Engineer: This site on Rpo4, a subunit of RNA polymerase from the TACK group of archaea, mixes acidic and basic side chains with exposed hydrophobic ones. How can an antibody Fv cover the greasy parts without leaving charges stranded?

The target sequence: MSFKVLSKKPITIHEAKEMLAKAVEGMDLESDQLLLRTLDYLSKFSKIDGQTARRIVERLVAEVELTEEEAVEVVNILPGTVEELRTITNGWRKMMKTETLEKILHILAEETGKKS

The starting Fv, numbered sequentially along each chain: VH: EVQLQQSGPELVQPGASVKISCKTSGYTSTVNDMHWVKQSHGKSLEWIGGILYGNGDTSYKQSFKDKATLTVDKSSSTAYMELNSLTSEDSAVYYCATGNLAYWGQGTLVTVSA VL: DILLTQSPAILSVSPGERVSFSCRASQSVYLFLHWFQQRINGSPRLLIEYARFSFSGIPSRFSGSGSGTDFTLTINSVESEDIADYYCQQSWLLPLTFGSGTKLEIK

Backbone model:
């Protein structure tokens, strides 16, 4: 391929699962069982739906100034501790202050059904 | 054929802890998680949490987050659930289940005496 | 949390009759709804996975239908061994949740 994508929007695994589940729901094929088992495998321990995942991505971009790709990576994993989050951010070629990581975790906690 | 064998019944005092084991035999490549489910006498089933064998990641229902701790020992194909600070409300049968809840252990009765 | 509402709480039928169990989800779970049988003193037994697919070894008299929010388990000719509690369970989102169950009694 001799050209770059000028714009693309990364989607979270939560959004992809929802899109596929909607597509399969409209089908009457007996092969649906294998696809459904595969979707379950890929989304083990999914706590949030696609709309919530997209909302978190938008907050991380706006409030923490992550790139959309960085935010999607965080949301796909939903880390619960600073240590887990540092494992994710290790490859970003950015120095990430603990304060910033704690802000990310706070946003995740607010959106994942902790509606406190 | 996947079989799950749980540790035997427990009679314990309030405030104690208990650790229930769940050993898997006949494992297939599609079985990569373990879930724990509570059933109080005469009541419905309540999911406590689950753990992935591959990386040890856990998820808990909020009401059990401070009550239960899930671990796995991959070398023995054994999963564990520890329940702490037991009260009479914790008296129930506890099940382990895997394979998207297709395969269940026989249950472990926990009774918290007065 | 996704609430699963089962109705009725008790079904009482004669052997050979057709019976249907209802489960309604508080939001769409697409096809990620499963049915379990639990006999007295027994562990839950998976009957139907993904709303409509019989699990391995399940008698053909059991079938499932529905999608989204409304689901039905059907036994087309009830046998005495079918005396049990029946639960629906969703796997769309954590926490996994179960319905309150329907008890099947045989006259």
């Amino acid at each position: 391929m001799s050209f770059k994508v000028l714009s693309k929007k990364p989607i979270t695994i939560h959004e992809a699962k929802e899109m596929l589940a909607k597509a399969v729901e409209g089908m009457d094929l007996e092969s649906d069982q294998l696809l459904l088992r595969t979707l379950d495998y890929l989304s083990k321990f999914s706590k949030i739906d696609g709309q919530t995942a997209r909302r978190i991505v938008e907050r991380l971009v706006a409030e923490v100034e992550l790139t959309e790709e960085e935010a999607v990576e965080v949301v796909n994993i939903l880390p619960g501790t600073v240590e887990e989050l540092r494992t994710i951010t290790n490859g970003w070629r950015k120095m990430m202050k603990t304060e910033t990581l704690e802000k990310i975790l706070h946003i995740l906690a607010e959106e994942t059904g902790k509606k406190s | 054929e996947v079989q799950l064998q749980q540790s035997g019944p427990e009679l314990v005092q309030p405030g104690a802890s208990v650790k229930i084991s769940c050993k898997t035999s006949g494992y297939t490549s599609t079985v990569n998680d373990m879930h724990w489910v509570k059933q109080s006498h005469g009541k419905s089933l309540e999911w406590i949490g689950g753990i992935l064998y591959g990386n040890g990641d856990t998820s808990y229902k909020q009401s059990f987050k401070d009550k239960a701790t899930l671990t796995v020992d991959k070398s023995s194909s054994t999963a564990y659930m520890e329940l702490n600070s037991l009260t009479s409300e914790d008296s129930a049968v506890y099940y382990c289940a895997t394979g998207n809840l297709a395969y269940w252990g026989q249950g472990t009765l926990v009774t918290v005496s007065a | 949390d996704i609430l699963l509402t089962q109705s009725p709480a008790i079904l009482s039928v004669s052997p050979g009759e057709r019976v249907s169990f209802s489960c309604r989800a508080s939001q769409s779970v697409y096809l990620f709804l499963h049915w379990f049988q639990q006999r007295i003193n027994g562990s839950p037994r998976l009957l139907i996975e993904y709303a409509r697919f019989s699990f391995s070894g399940i008698p053909s008299r059991f079938s499932g239908s529905g999608s989204g929010t409304d689901f039905t388990l059907t036994i087309n000719s009830v046998e005495s061994e079918d005396i049990a509690d029946y639960y629906c369970q969703q796997s769309w989102l954590l926490p996994l949740t179960f319905g309150s169950g329907t008890k099947l009694e045989i006259k």

Analyst: Structures and outcomes here are computed, not measured, with each binding change reflecting how a model rates the variant's interface. Initially, the light chain lies across the target helices bearing K17 to E25 and L36 to D40, while the heavy chain meets the target's K44 and F45.

Engineer: What does the first trial, light-chain F32->R in CDR-L1, do?

Analyst: It ranks worse than the start. The phenylalanine rests against the target's K17, L36 and D40, whereas the variant has no reliable placement. Arginine could pair with D40, but a charge beside K17 and L36 probably suits this spot less than an aromatic ring.

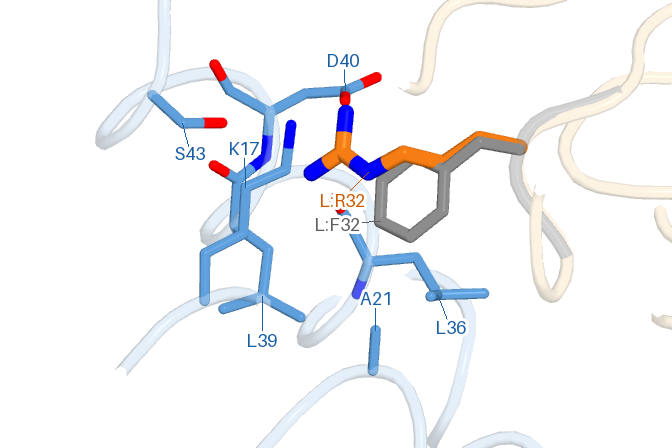
Light-chain F32->R, overlaid on the earlier pose near target K17, L36 and D40, with the old side chain gray, the new orange and target residues blue. The close-ups each come from a single predicted structure, whose polar contacts are dashed; only those that persist from model to model count as bonds in the text.

Engineer: What about heavy-chain L52->P with light-chain Y30->L and F53->N?

Analyst: That is a predicted loss. Heavy-chain L52 covers the target's K44 and F45, light-chain Y30 hydrogen-bonds to E18, and light-chain F53 lies against E30, D32 and Q33. Leucine cannot make that bond, and proline may distort CDR-H2, but without a dependable pose the cause stays open.

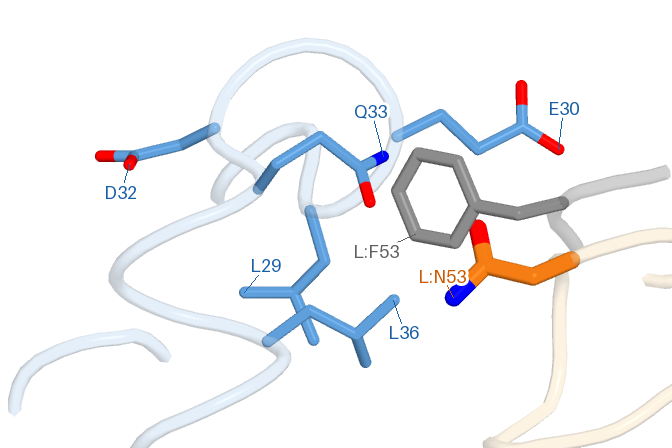
Light-chain F53->N near target E30, D32 and Q33.

Engineer: And light-chain Y50->L, L93->R and L94->M?

Analyst: These also rank worse, with no trustworthy pose. Y50, in CDR-L2, contacts the target's L36 and R37 and hydrogen-bonds to D40. In CDR-L3, L93 meets the target's I48 and D49, and L94 meets F45 and K47. Losing the tyrosine hydroxyl is one plausible cost.

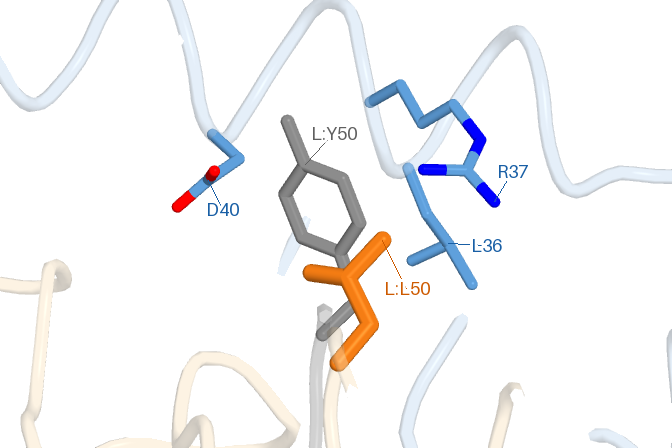
Light-chain Y50->L near target L36, R37 and D40.

Engineer: Suppose heavy-chain N100->D comes with light-chain S28->G, F53->W and W92->E?

Analyst: The prediction is a loss, and the new contacts are uncertain. Heavy-chain N100 hydrogen-bonds to the target's K44, while light-chain S28 only grazes E25. Light-chain W92 covers K17, E18 and A21, so glutamate there may sacrifice packing and repel E18, though any of the four mutations could matter.

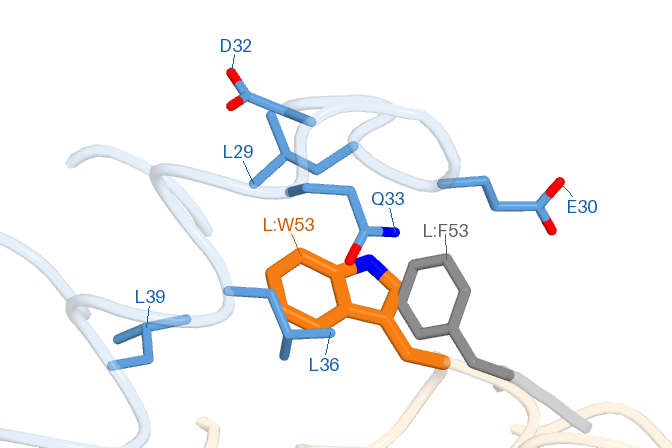
Light-chain F53->W near target E30, D32 and Q33.

Engineer: How do heavy-chain G50->L and S59->I fare with light-chain Y50->R?

Analyst: They rank worse, so the start remains the best design so far. Both heavy-chain positions border the target's F45, where larger side chains might crowd. The arginine would face D40 but also the like-charged R37. No convincing pose emerges to test either idea.

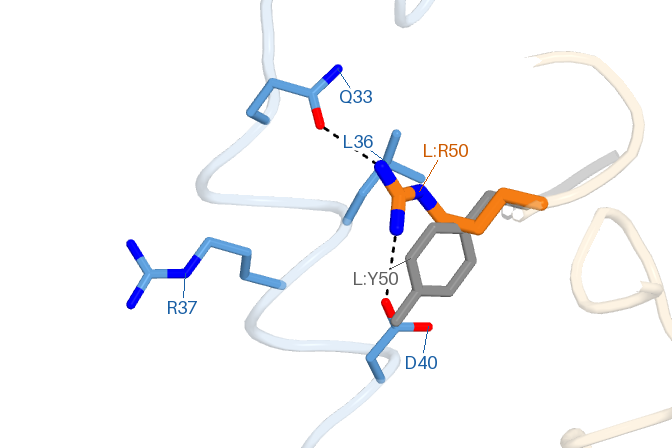
Light-chain Y50->R near target L36, R37 and D40.

Engineer: Take heavy-chain N32->Q with light-chain F32->Y and S91->A.

Analyst: This brings a predicted gain, and all three carry forward. The longer heavy-chain glutamine adds a hydrogen bond to the target's Y41. The light-chain tyrosine keeps its packing on L36 and D40 and bonds to the L36 backbone. Light-chain A91, like the serine, just brushes D40. The new bonds may outweigh the one lost between heavy-chain N100 and K44, but no mutation is isolated.

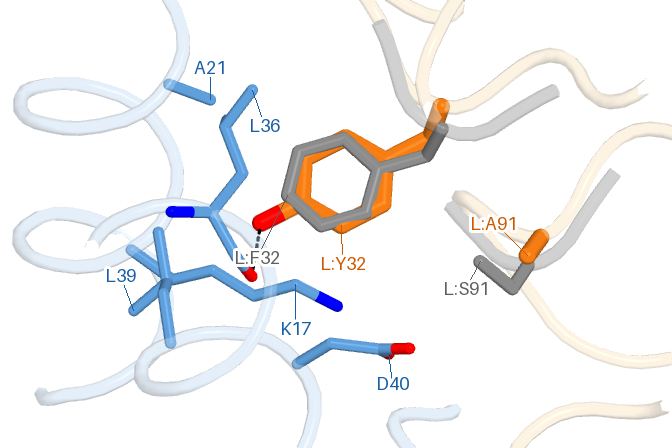
Light-chain F32->Y and S91->A near target L36, L39 and D40.

Engineer: On that background, what of light-chain Y50->I, S54->T and L94->F?

Analyst: The predicted loss is large, and the pose is unresolved. Isoleucine cannot reproduce Y50's bond to the target's D40, and phenylalanine may be too bulky where L94 meets F45. S54 has no persistent contact to lose.

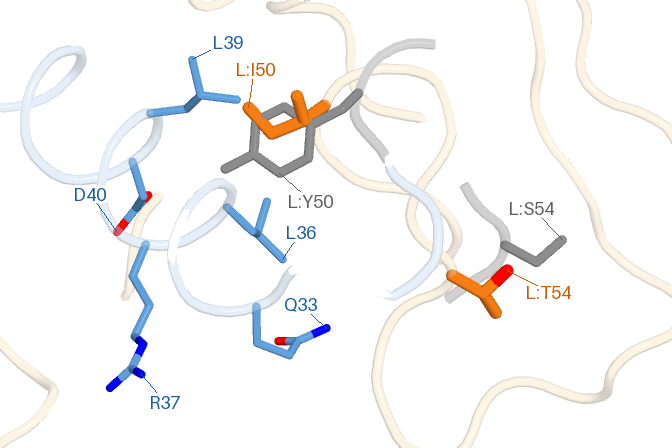
Light-chain Y50->I and S54->T in the region of target L36, R37 and D40.

Engineer: And light-chain F53->T alone?

Analyst: It ranks far worse than the best design so far. The ring lies against the target's Q33, and the threonine variant finds no reliable placement. A smaller side chain may remove support that this version of the interface needs, although one contact hardly explains so large a drop.

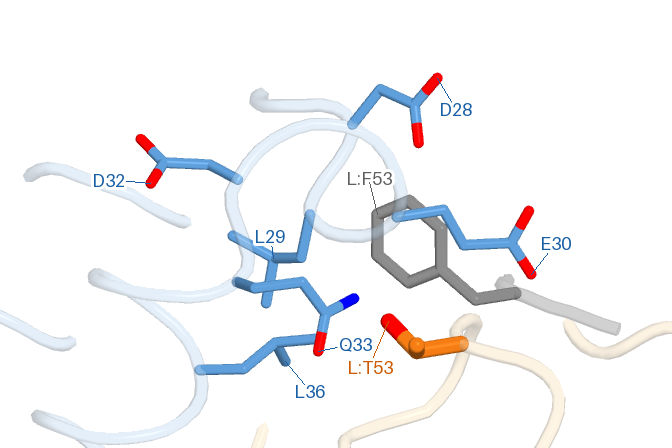
Light-chain F53->T near target E30, D32 and Q33.

Engineer: What happens with heavy-chain S59->D and light-chain Y32->L, A91->L and L93->F?

Analyst: A large predicted loss follows, with no dependable structure. Aspartate puts a charge beside the target's F45, and leucine drops light-chain Y32's bond to the L36 backbone. The other mutations add bulk near the target's D40 and I48. Their effects cannot be separated.

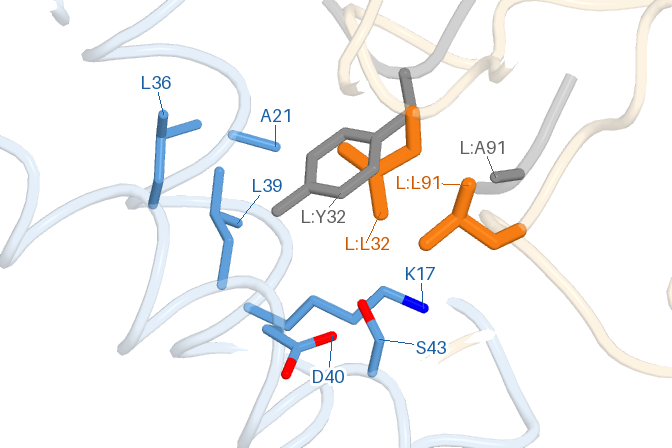
Light-chain Y32->L and A91->L near target L36, L39 and D40.

Engineer: How about heavy-chain Q32->D by itself, in CDR-H1?

Analyst: The ranking is essentially unchanged, and glutamine stays. Aspartate gives up the packing and hydrogen bond with the target's Y41 and only skims K44, suggesting that the Y41 contact is dispensable.

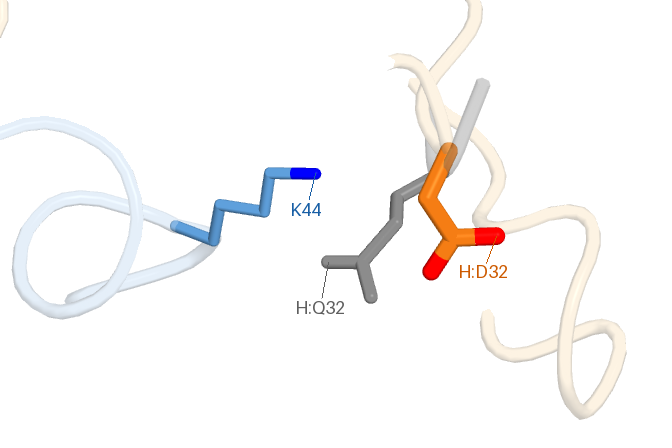
Heavy-chain Q32->D near target K44, with the old binder overlaid on the new pose.

Engineer: What does light-chain L94->V do?

Analyst: It ranks better and is kept. Valine preserves the packing on the target's F45 and the backbone-to-backbone bond with S46, and it also reaches K47. Light-chain Y30 loses contact with E25. The compact, branched side chain probably fits this target loop more neatly.

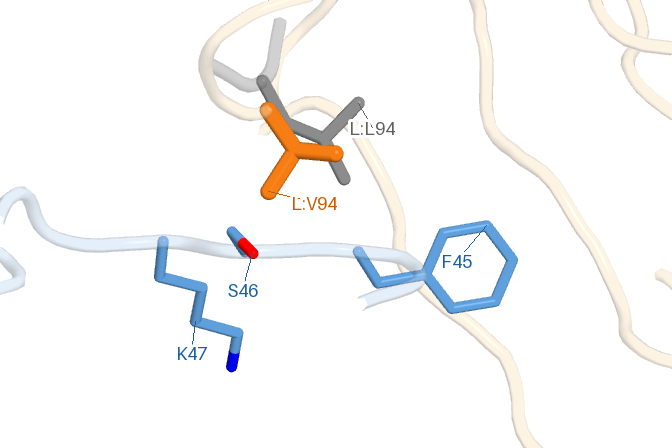
Light-chain L94->V near target F45, S46 and K47.

Engineer: Now consider heavy-chain Q32->D and D57->E with light-chain Y32->F.

Analyst: Together they give a predicted gain and join the best design so far. Heavy-chain E57 lies against the target's F45, which the shorter aspartate hardly reaches. The restored light-chain phenylalanine loses the L36 backbone bond but contacts L39 as well as L36 and D40. Heavy-chain position 32 goes from grazing K44 to no lasting contact. Better packing is a plausible reason for the gain.

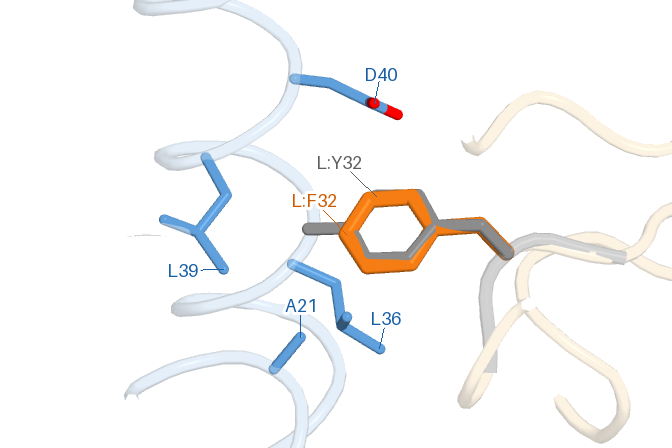
Light-chain Y32->F near target L36, L39 and D40.

Engineer: What about heavy-chain Y53->I and G99->N with light-chain F53->T and L96->W?

Analyst: This set ranks better, and all four are retained. Light-chain T53 touches the target's E30 instead of D32 and Q33, and light-chain W96 newly brushes S43 and K44. Neither heavy-chain position has a steady contact before or after.

Elsewhere, heavy-chain D32 gains a salt bridge to K44, and heavy-chain N100 packs against D40 and bonds to its backbone. Light-chain L31 and F32 leave L36, and F32 also leaves D40. The gain may come from this rearrangement. Since F53->T alone is a large predicted loss on an earlier background, its effect appears to depend on context.

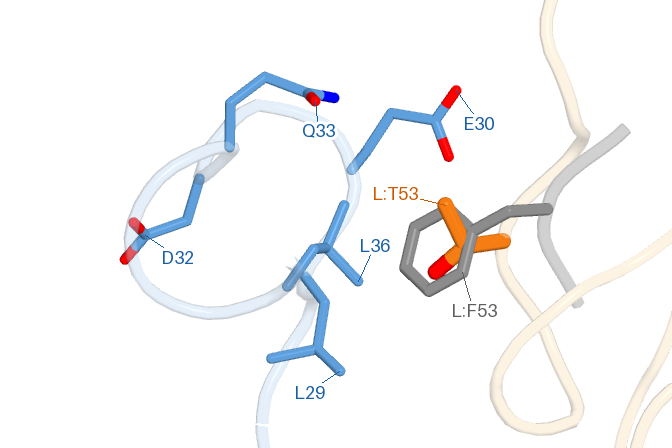
Light-chain F53->T near target E30, D32 and Q33.

Engineer: And heavy-chain I51->M with light-chain Y30->L, R52->K and L93->W?

Analyst: The variant ranks far worse, and its pose shifts. Light-chain L30 keeps only the target's A21, losing E18, K22 and E25. Light-chain K52 loses arginine's bonds to the E25 and M27 backbone, perhaps because lysine lacks the forked guanidinium. Light-chain W93 leaves I48 and merely grazes K17 and E18, while heavy-chain M51 loses a faint F45 contact. Heavy-chain N100 trades its bonds to S43 and the D40 backbone for one to the D40 side chain. Several anchors disappear together.

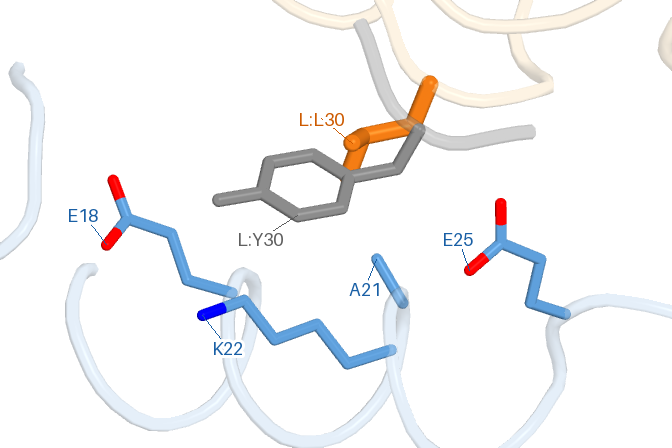
Light-chain Y30->L near target E18, A21, K22 and E25.

Engineer: How does heavy-chain D32->Q fare with light-chain Y30->N and Y50->D?

Analyst: It is a large predicted loss, without a credible pose. Glutamine cannot keep the salt bridge to the target's K44, and asparagine offers less surface to E18, A21 and K22. Light-chain Y50 now packs against L36 and L39 and bonds to D40, which aspartate would probably repel.

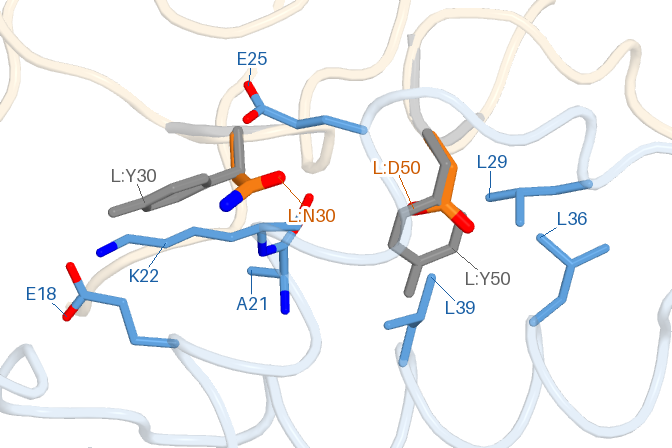
Light-chain Y50->D and Y30->N, overlaid on the earlier pose near target E18, A21, L36 and L39.

Engineer: Which design comes out best overall?

Analyst: The one with heavy-chain N32->D, Y53->I, D57->E and G99->N, plus light-chain F53->T, S91->A, L94->V and L96->W. It ranks far better than the start, with a confidently predicted interface.

Its sequence: VH: EVQLQQSGPELVQPGASVKISCKTSGYTSTVDDMHWVKQSHGKSLEWIGGILIGNGETSYKQSFKDKATLTVDKSSSTAYMELNSLTSEDSAVYYCATNNLAYWGQGTLVTVSA VL: DILLTQSPAILSVSPGERVSFSCRASQSVYLFLHWFQQRINGSPRLLIEYARTSFSGIPSRFSGSGSGTDFTLTINSVESEDIADYYCQQAWLVPWTFGSGTKLEIK

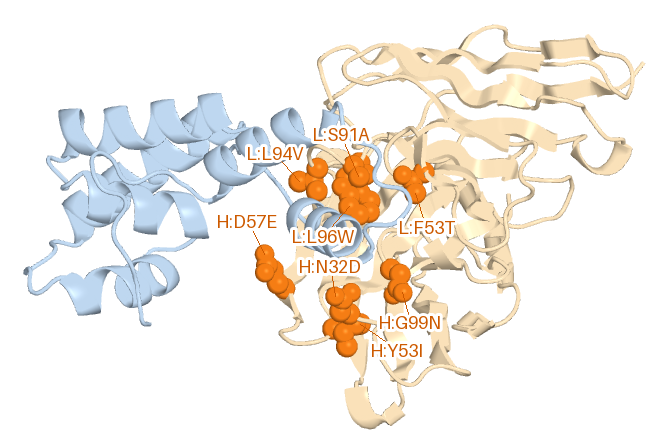
The final complex, with the target pale blue, the binder pale orange and side chains that differ from the start as orange spheres.

Engineer: So what does this target want from a binder?

Analyst: The predictions favor light-chain aromatics along its helices: Y30 at the target's E18 to E25, F32 at A21 and L39, Y50 at L36 to D40, and W92 at K17 to A21. Light-chain R52 supplies hydrogen bonds to the target backbone, L93 covers I48, and a compact V94 fits beside F45 and K47. On the heavy chain, acidic D32 and D33 pair with the target's K44, polar N100 bonds to D40, S43 and K44, and L52, E57 and S59 surround F45.

The predictions disfavor arginine at light-chain 32 and shrinking light-chain F53 in isolation. Replacing light-chain Y30 or Y50, or enlarging light-chain 93 or 94, also looks risky, though that evidence comes only from combined mutations.